# Mutating a nanobody against a TRASH domain-containing protein

The target is a small TRASH domain-containing protein. The binding site lies mostly on its strands, with neighbouring loops and a little helix around the edges.

Target sequence: MWENNRGTGELVAKDPVCGMFVDEKKTKFKSVYQGRDYFFCSAGCKKIFDKYPEKCLEEKSSSCCRC

Starting nanobody: QVQLQESGGGLVQAGGSLRLSCAASGSIDSPHDEGWYRQAPGKEREFVAGIRDGGRIIYADSVKGRFTISRDNAKNTVYLQMNSLKPEDTAVYYCAVYIRLNLPGSRIGNLYLAYWGQGTQVTVSS

Backbone model:
Amino acid sequence: MWENNRGTGELVAKDPVCGMFVDEKKTKFKSVYQGRDYFFCSAGCKKIFDKYPEKCLEEKSSSCCRC
Amino acid sequence: QVQLQESGGGLVQAGGSLRLSCAASGSIDSPHDEGWYRQAPGKEREFVAGIRDGGRIIYADSVKGRFTISRDNAKNTVYLQMNSLKPEDTAVYYCAVYIRLNLPGSRIGNLYLAYWGQGTQVTVSS
């Protein structure tokens, strides 16, 4: 994943709860929401997303998002 | 193409402060998220702080209350203000920009194109 001089970009999944990079091919933690797959780094992040998916995906939320 | 350059790292005593900057070259017209990661020797890369295109901010628990992420869109620059630094904050700090992708035929909802800086060393002495 990490490489020096990354000017071309890299395809990654990003955990919508904690912001960590996630290898979608290795993680066990996945949810389906509105017809799309979301990948997580941990069971804890998956639980938060499953409880509040709209808040976790909301870009304008303040720091009060519990996800 | 997006290129990122971190600056502001260095050596500081415990309890001290540093402000990291990440300047992006060029114009990014697409919605994008920005963030900071760090990697200490012998450890995996860890998320530090992120700011979503719409302004939502997320911090790792280990830095909440001590670090502040901010963005100056006029300068295409993201900042990480690091206060109350501890020796365990010692790491190479990387900034990142994420452009969300909506690829035709893909079911993946959280797919991104990520661009990374080369990193800046932060060393906190006890």
């Amino acid at each position: 994943m990490w490489e020096n001089n990354r000017g071309t970009g890299e395809l990654v999944a990003k955990d919508p709860v904690c912001g960590m990079f996630v290898d979608e091919k290795k993680t066990k933690f996945k949810s389906v929401y509105q017809g799309r797959d979301y990948f997580f780094c941990s069971a804890g992040c998956k639980k938060i997303f499953d409880k509040y998916p709209e808040k976790c995906l909301e870009e304008k939320s303040s720091s009060c998002c519990r996800c | 193409q997006v290129q990122l350059q971190e600056s502001g790292g260095g050596l500081v005593q415990a309890g001290g402060s540093l402000r990291l900057s990440c300047a992006a070259s060029g114009s990014i017209d697409s919605p994008h998220d920005e963030g900071w990661y760090r990697q200490a020797p012998g450890k995996e890369r860890e998320f530090v702080a992120g700011i979503r295109d719409g302004g939502r901010i997320i911090y790792a628990d280990s830095v909440k209350g001590r670090f502040t992420i901010s963005r100056d869109n006029a300068k295409n620059t993201v900042y990480l203000q690091m206060n109350s630094l501890k020796p365990e904050d010692t790491a190479v700090y990387y900034c990142a920009v994420y452009i969300r992708l909506n690829l035709p035929g893909s079911r993946i909802g959280n797919l991104y194109l990520a661009y990374w800086g080369q990193g800046t060393q932060v060393t906190v002495s006890s």

Every structure and binding verdict here comes from computation rather than experiment. Numbering is sequential along each chain and follows no antibody scheme.

At the start, the nanobody's CDR3 makes backbone hydrogen bonds with target Glu10, Val12, Lys14 and Asp37, while its Asp33 in CDR1 forms a salt bridge with Lys14. Each trial mutates the best design so far, called the reference, and is compared with it.

## Trial 1: Tyr98Glu/Asn110Arg/Tyr112Ile

With Tyr98Glu/Asn110Arg/Tyr112Ile, the nanobody is predicted to bind about as tightly. In CDR3, Glu98 trades packing against target Lys14 and Phe21 for a salt bridge to Lys14, while binder Asp33 loses its own. Arg110 and Ile112 preserve the backbone pairing in a shifted pose. Gains and losses may cancel, and the starting design remains the reference.

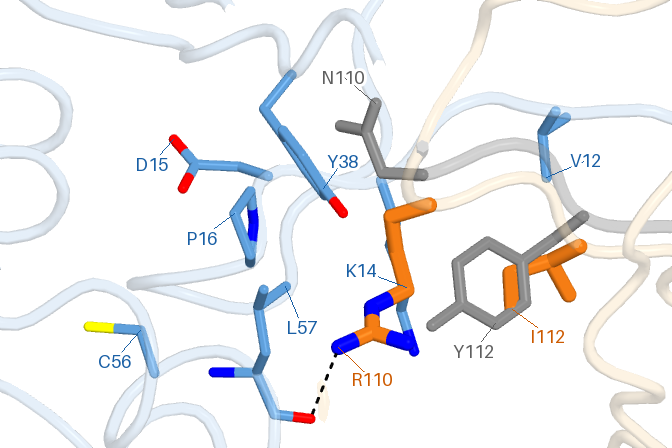
Asn110Arg and Tyr112Ile near target Val12, Lys14 and Tyr38, with old side chains gray, new ones orange and target residues blue. Each close-up shows one of several predicted models, with close polar atoms joined by dashes; some don't hold up in repeat predictions, and the text doesn't count them.

## Trial 2: Tyr98Asn/Leu113His/Tyr115His

Introduce Tyr98Asn/Leu113His/Tyr115His and you get a predicted improvement in binding. The pose shifts, and His113 lies against target Leu11, whereas leucine touched Gly9 and Glu10. Asn98 keeps target Phe21 but leaves Lys14, and His115 largely lets go of the target's Gly7 to Gly9 stretch. No single mutation can take the credit, and all three enter the reference.

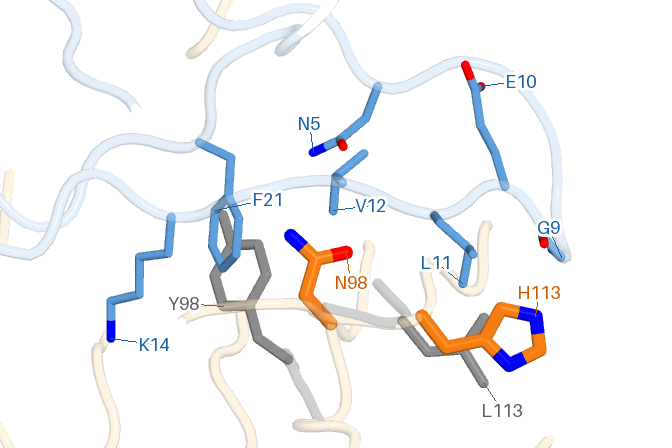
Leu113His and Tyr98Asn near target Glu10, Leu11, Lys14 and Phe21.

## Trial 3: Asn98Phe

Asn98Phe is expected to improve binding. Asparagine touched only target Phe21, while the new ring meets both Val12 and Phe21. This hydrophobic patch probably prefers a suitably shaped nonpolar side chain to a small amide. Phe98 is carried forward.

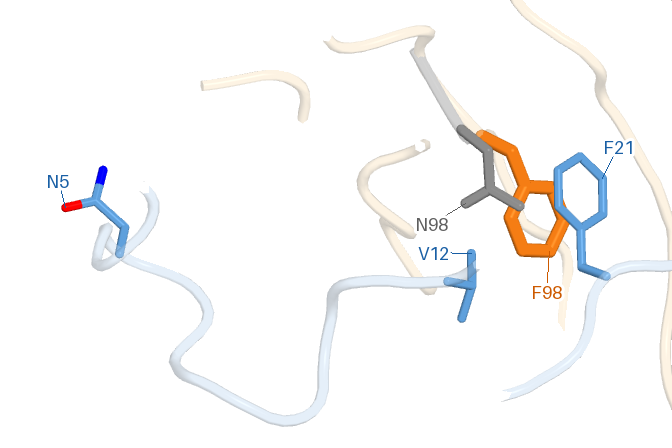
Asn98Phe beside target Val12 and Phe21.

## Trial 4: Phe98Leu

The sequence containing Phe98Leu is modelled as binding far more loosely. Leucine contacts target Lys14 and Phe21 in place of Val12 and Phe21, and the pose shifts, taking binder Asp33 off Phe21 and binder Arg52 off target Gly19. Hydrophobicity alone seems insufficient, perhaps because a shorter, branched side chain fits poorly. Phe98 stays.

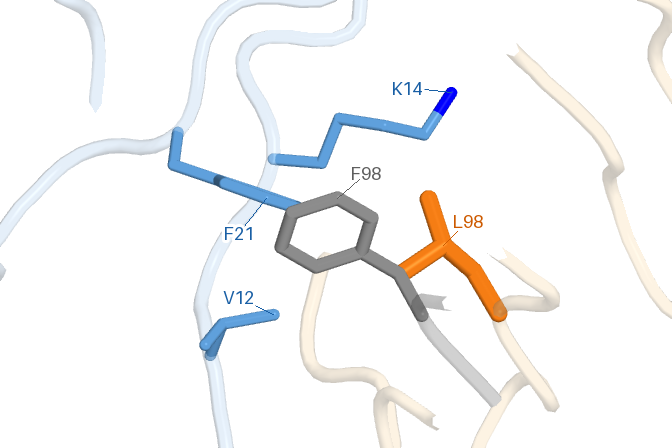
Phe98Leu with target Val12, Lys14 and Phe21.

## Trial 5: Ile58Gly/Tyr112Glu/His115Asp

The Ile58Gly/Tyr112Glu/His115Asp variant binds far worse, going by the prediction, and is dropped. It cannot be placed reliably on the target. In the reference, Ile58 in CDR2 and His115 make no lasting contact, whereas Tyr112 rests against target Lys14 and Phe21. Losing that ring is a plausible cause, though the other mutations may contribute.

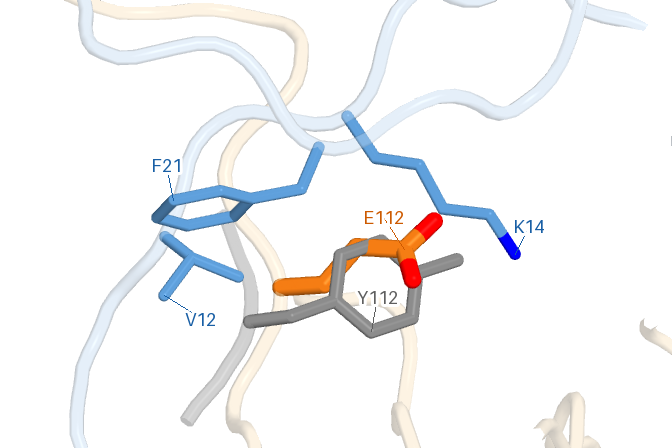
The Tyr112Glu site with target Val12, Lys14 and Phe21.

## Trial 6: Tyr112Asn

Against this target, Tyr112Asn makes for a far worse predicted binder. Again no dependable pose emerges, this time from a single change. Tyrosine's packing probably helps hold its backbone against target Val12, something a small amide may not manage. The reference keeps Tyr112.

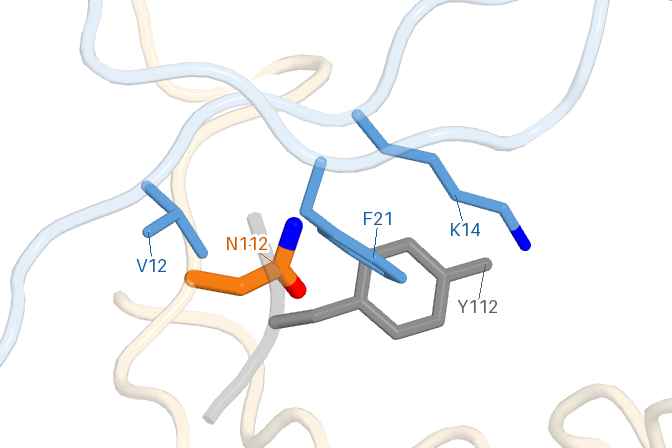
The Tyr112Asn site with target Val12, Lys14 and Phe21.

## Trial 7: Asp33Val/Ile58Phe/Arg107Lys

With Asp33Val/Ile58Phe/Arg107Lys, the nanobody is predicted to bind less tightly. Val33 still touches target Phe21 but cannot pair with the charge on Lys14. Lys107 keeps the backbone bond to target Asp37 without arginine's packing or salt bridge, and Phe58 finds no steady partner. Either lost salt bridge could matter, and none of these mutations is kept.

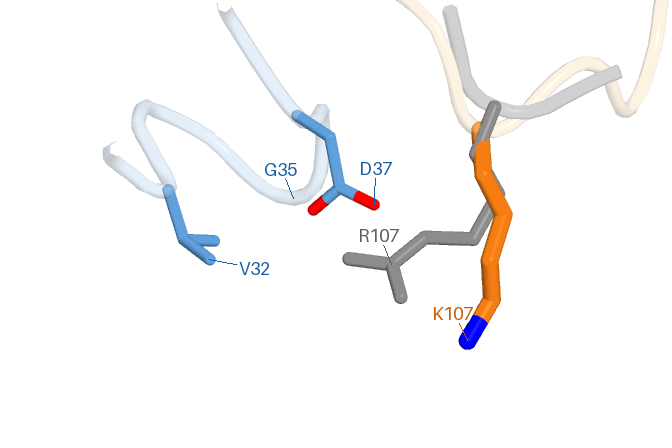
Arg107Lys near target Gly35 and Asp37.

## Trial 8: Asn110Leu

Introduce Asn110Leu and the computed binding improves. Leucine gives up the amide's hydrogen bond to the backbone of target Lys14, but the bond between the two backbones survives. It also extends the packing from target Lys14 and Tyr38 to Pro16. A lysine's carbon chain, an aromatic ring and a proline make a largely nonpolar surface, which likely explains the preference. Leu110 joins the reference.

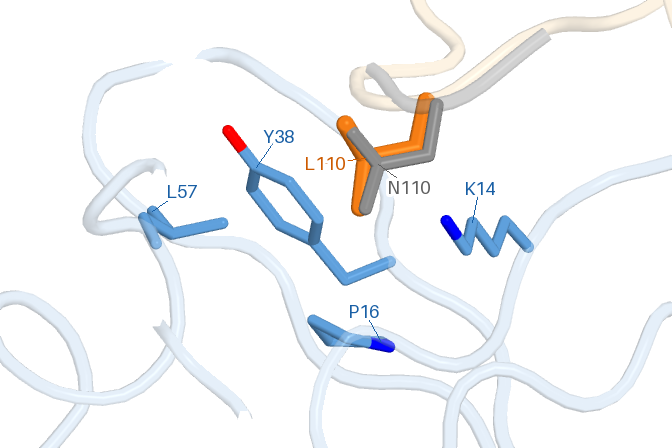
Asn110Leu among target Lys14, Pro16 and Tyr38.

## Trial 9: Arg52Ser/Phe98Val/Leu111Met

Arg52Ser/Phe98Val/Leu111Met is expected to weaken binding sharply, and it yields no trustworthy pose. The mutations remove the CDR2 arginine that contacts target Gly19 and the ring that covers target Val12 and Phe21, besides changing the peripheral Leu111. Valine may share leucine's problem at position 98, but the effects cannot be separated. The reference stands.

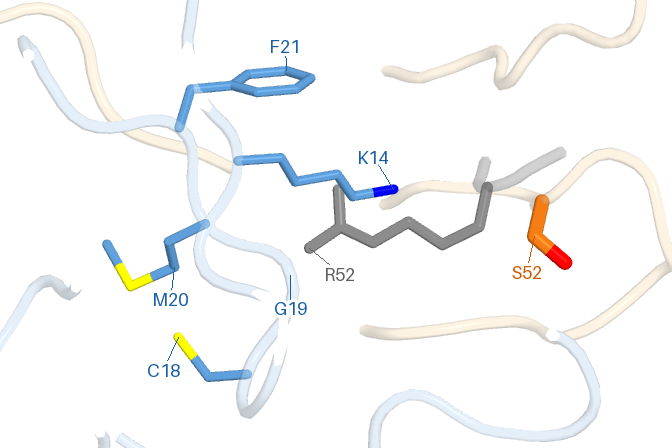
The Arg52Ser site with target Lys14, Gly19 and Phe21.

## Trial 10: Asp33Val

The sequence containing Asp33Val alone is modelled as binding much more loosely. The salt bridge to target Lys14 disappears and the nanobody adopts a different pose, with Val33 against target Leu11. This suggests that the charge pair helps orient the binder, and it fits the decline in trial 7. Asp33 is retained.

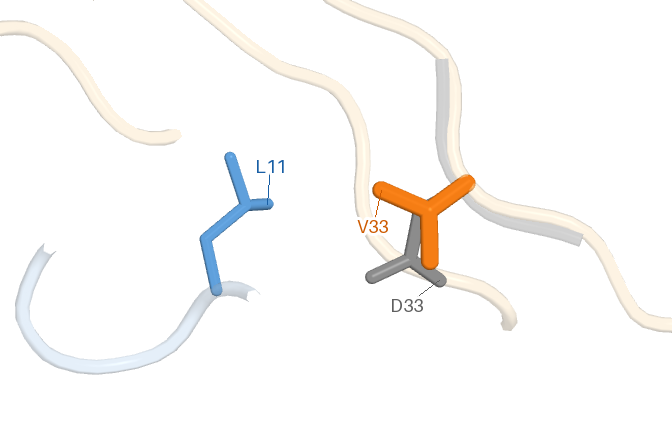
Asp33Val near target Leu11, with the old binder laid onto the new pose.

## Trial 11: Phe98Met

The Phe98Met variant binds about equally well, by prediction. Methionine holds on to target Phe21 and loses Val12, so that second contact appears dispensable. Its long, unbranched chain may adapt to the site where leucine cannot. With no gain, Phe98 remains.

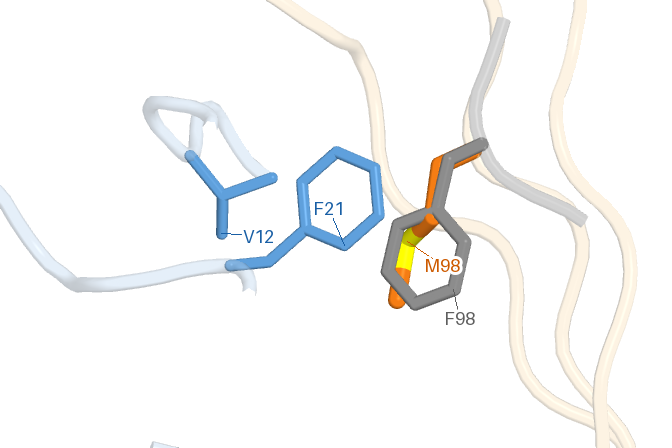
Phe98Met beside target Val12 and Phe21.

## Trial 12: Leu111Thr

Leu111Thr makes for a worse predicted binder and is set aside. Both residues only graze target Leu11 and Val12, and binder Arg45 and Trp116 even gain contact with target Trp2. The contacts do not explain the decline.

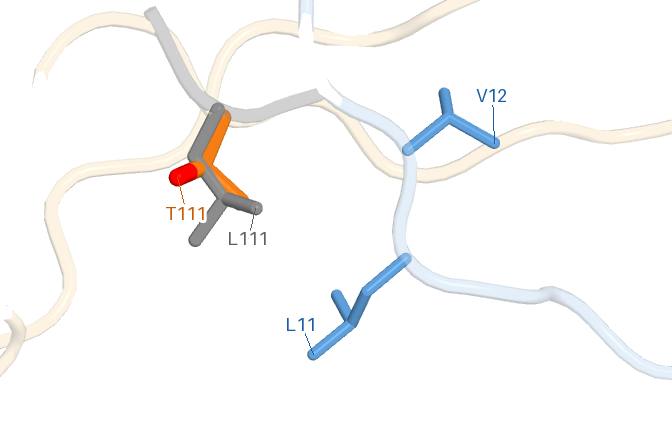
Leu111Thr near target Leu11 and Val12.

## Trial 13: Tyr112Trp

With Tyr112Trp, the nanobody is predicted to bind far less tightly. Tryptophan makes the same backbone bond to target Val12 and also meets Lys14 and Phe21, so no lost contact accounts for this. The bulkier ring may simply fit less well. Tyr112 stays.

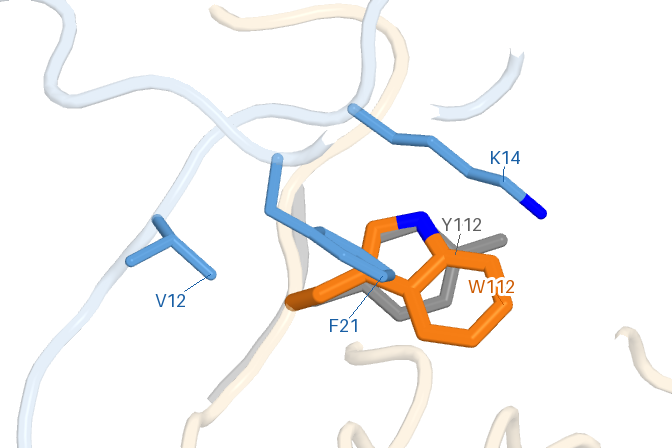
Tyr112Trp with target Val12, Lys14 and Phe21.

## Trial 14: Phe98Met/Arg107Ser/His113Arg

Introduce Phe98Met/Arg107Ser/His113Arg and you get no real shift in computed binding. Met98 again touches target Phe21, and Ser107 adds a side-chain hydrogen bond to its backbone bond with target Asp37. Arg113 stays against target Gly9 and Leu11, exchanging Glu10 packing for a hydrogen bond to the Gly9 backbone. The combination is tolerated but not adopted.

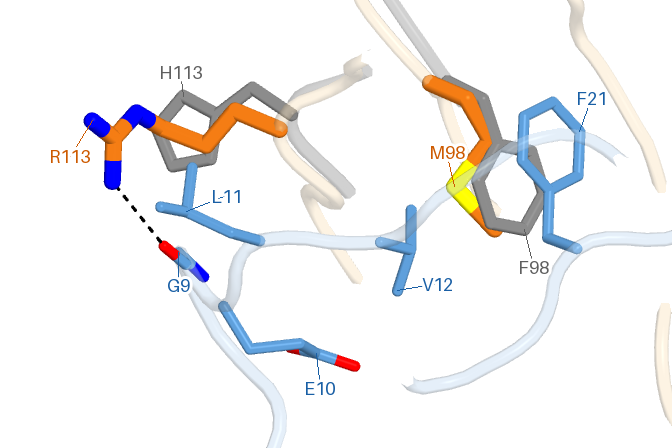
His113Arg and Phe98Met near target Gly9, Glu10, Leu11 and Phe21.

## Trial 15: Phe98Leu/Arg107Ala/Tyr112Ser

Phe98Leu/Arg107Ala/Tyr112Ser is expected to weaken binding greatly, with no reliable complex to inspect. Both binder rings on target Phe21 are gone. Earlier single mutations point to positions 98 and 112 as likely causes, leaving the effect of Ala107 unknown. The reference is unchanged.

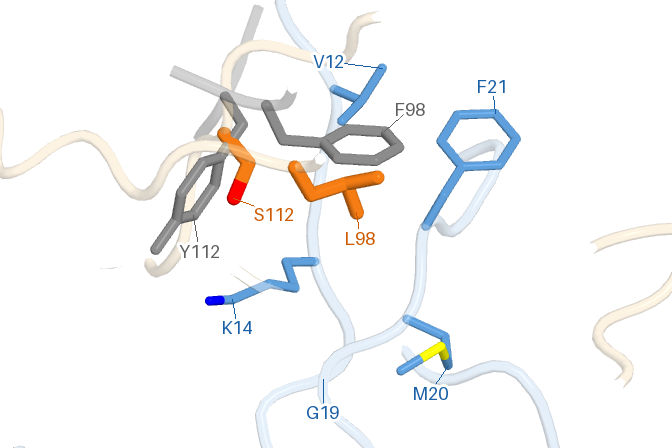
The Tyr112Ser and Phe98Leu sites with target Val12, Lys14 and Phe21.

## Trial 16: Arg52Asn

The sequence containing Arg52Asn is modelled as binding with about the same tightness. The pose shifts, and asparagine only brushes target Lys14, giving up arginine's packing and hydrogen bond at target Gly19. Removing a positive charge beside Lys14 may offset that loss. Arg52 is kept.

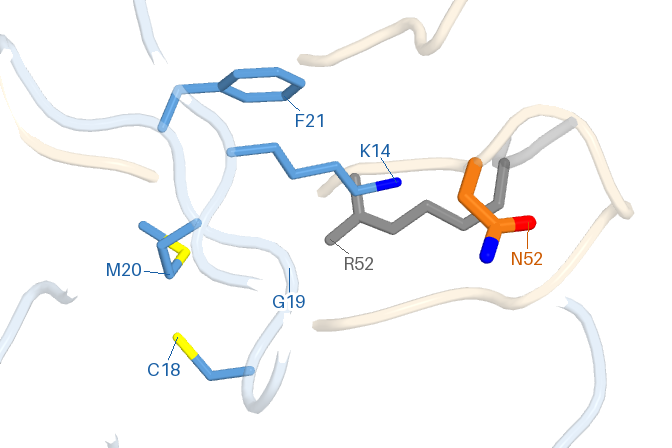
Arg52Asn near target Lys14, Gly19 and Phe21.

## The final design and what the target wants

The best design is the one from trial 8, which carries Tyr98Phe/Asn110Leu/Leu113His/Tyr115His relative to the start. It is predicted to bind far better than the starting nanobody, through a confidently modelled interface.

Final sequence: QVQLQESGGGLVQAGGSLRLSCAASGSIDSPHDEGWYRQAPGKEREFVAGIRDGGRIIYADSVKGRFTISRDNAKNTVYLQMNSLKPEDTAVYYCAVFIRLNLPGSRIGLLYHAHWGQGTQVTVSS

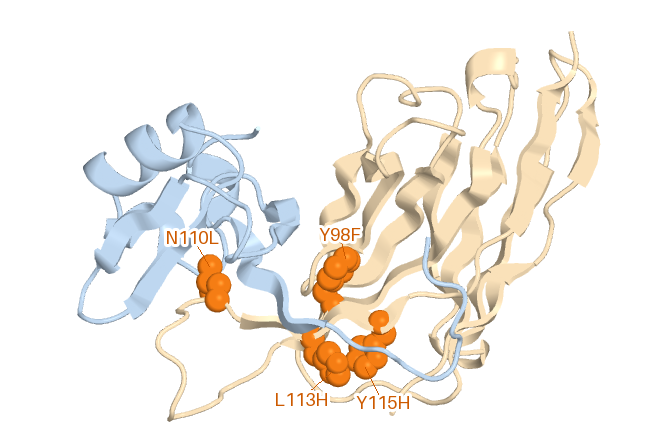
The final complex, with the target pale blue, the binder pale orange and side chains that differ from the start as orange spheres.

The predictions favor a CDR3 whose backbone pairs with target Glu10, Val12, Lys14 and Asp37, supported by well-fitted side chains around Lys14 and Phe21. On the binder, that means phenylalanine or methionine at 98, tyrosine at 112, a nonpolar leucine at 110 reaching target Pro16 and Tyr38, and aspartate at 33 to meet the charge of Lys14. Binder positions 52, 107 and 113 look more forgiving, although the last two were changed only in combinations.

The predictions argue against replacing binder Asp33 with valine, putting leucine at 98 or threonine at 111, and swapping Tyr112 for either a small polar residue or a larger ring. Around target Phe21, shape seems to matter as much as hydrophobicity.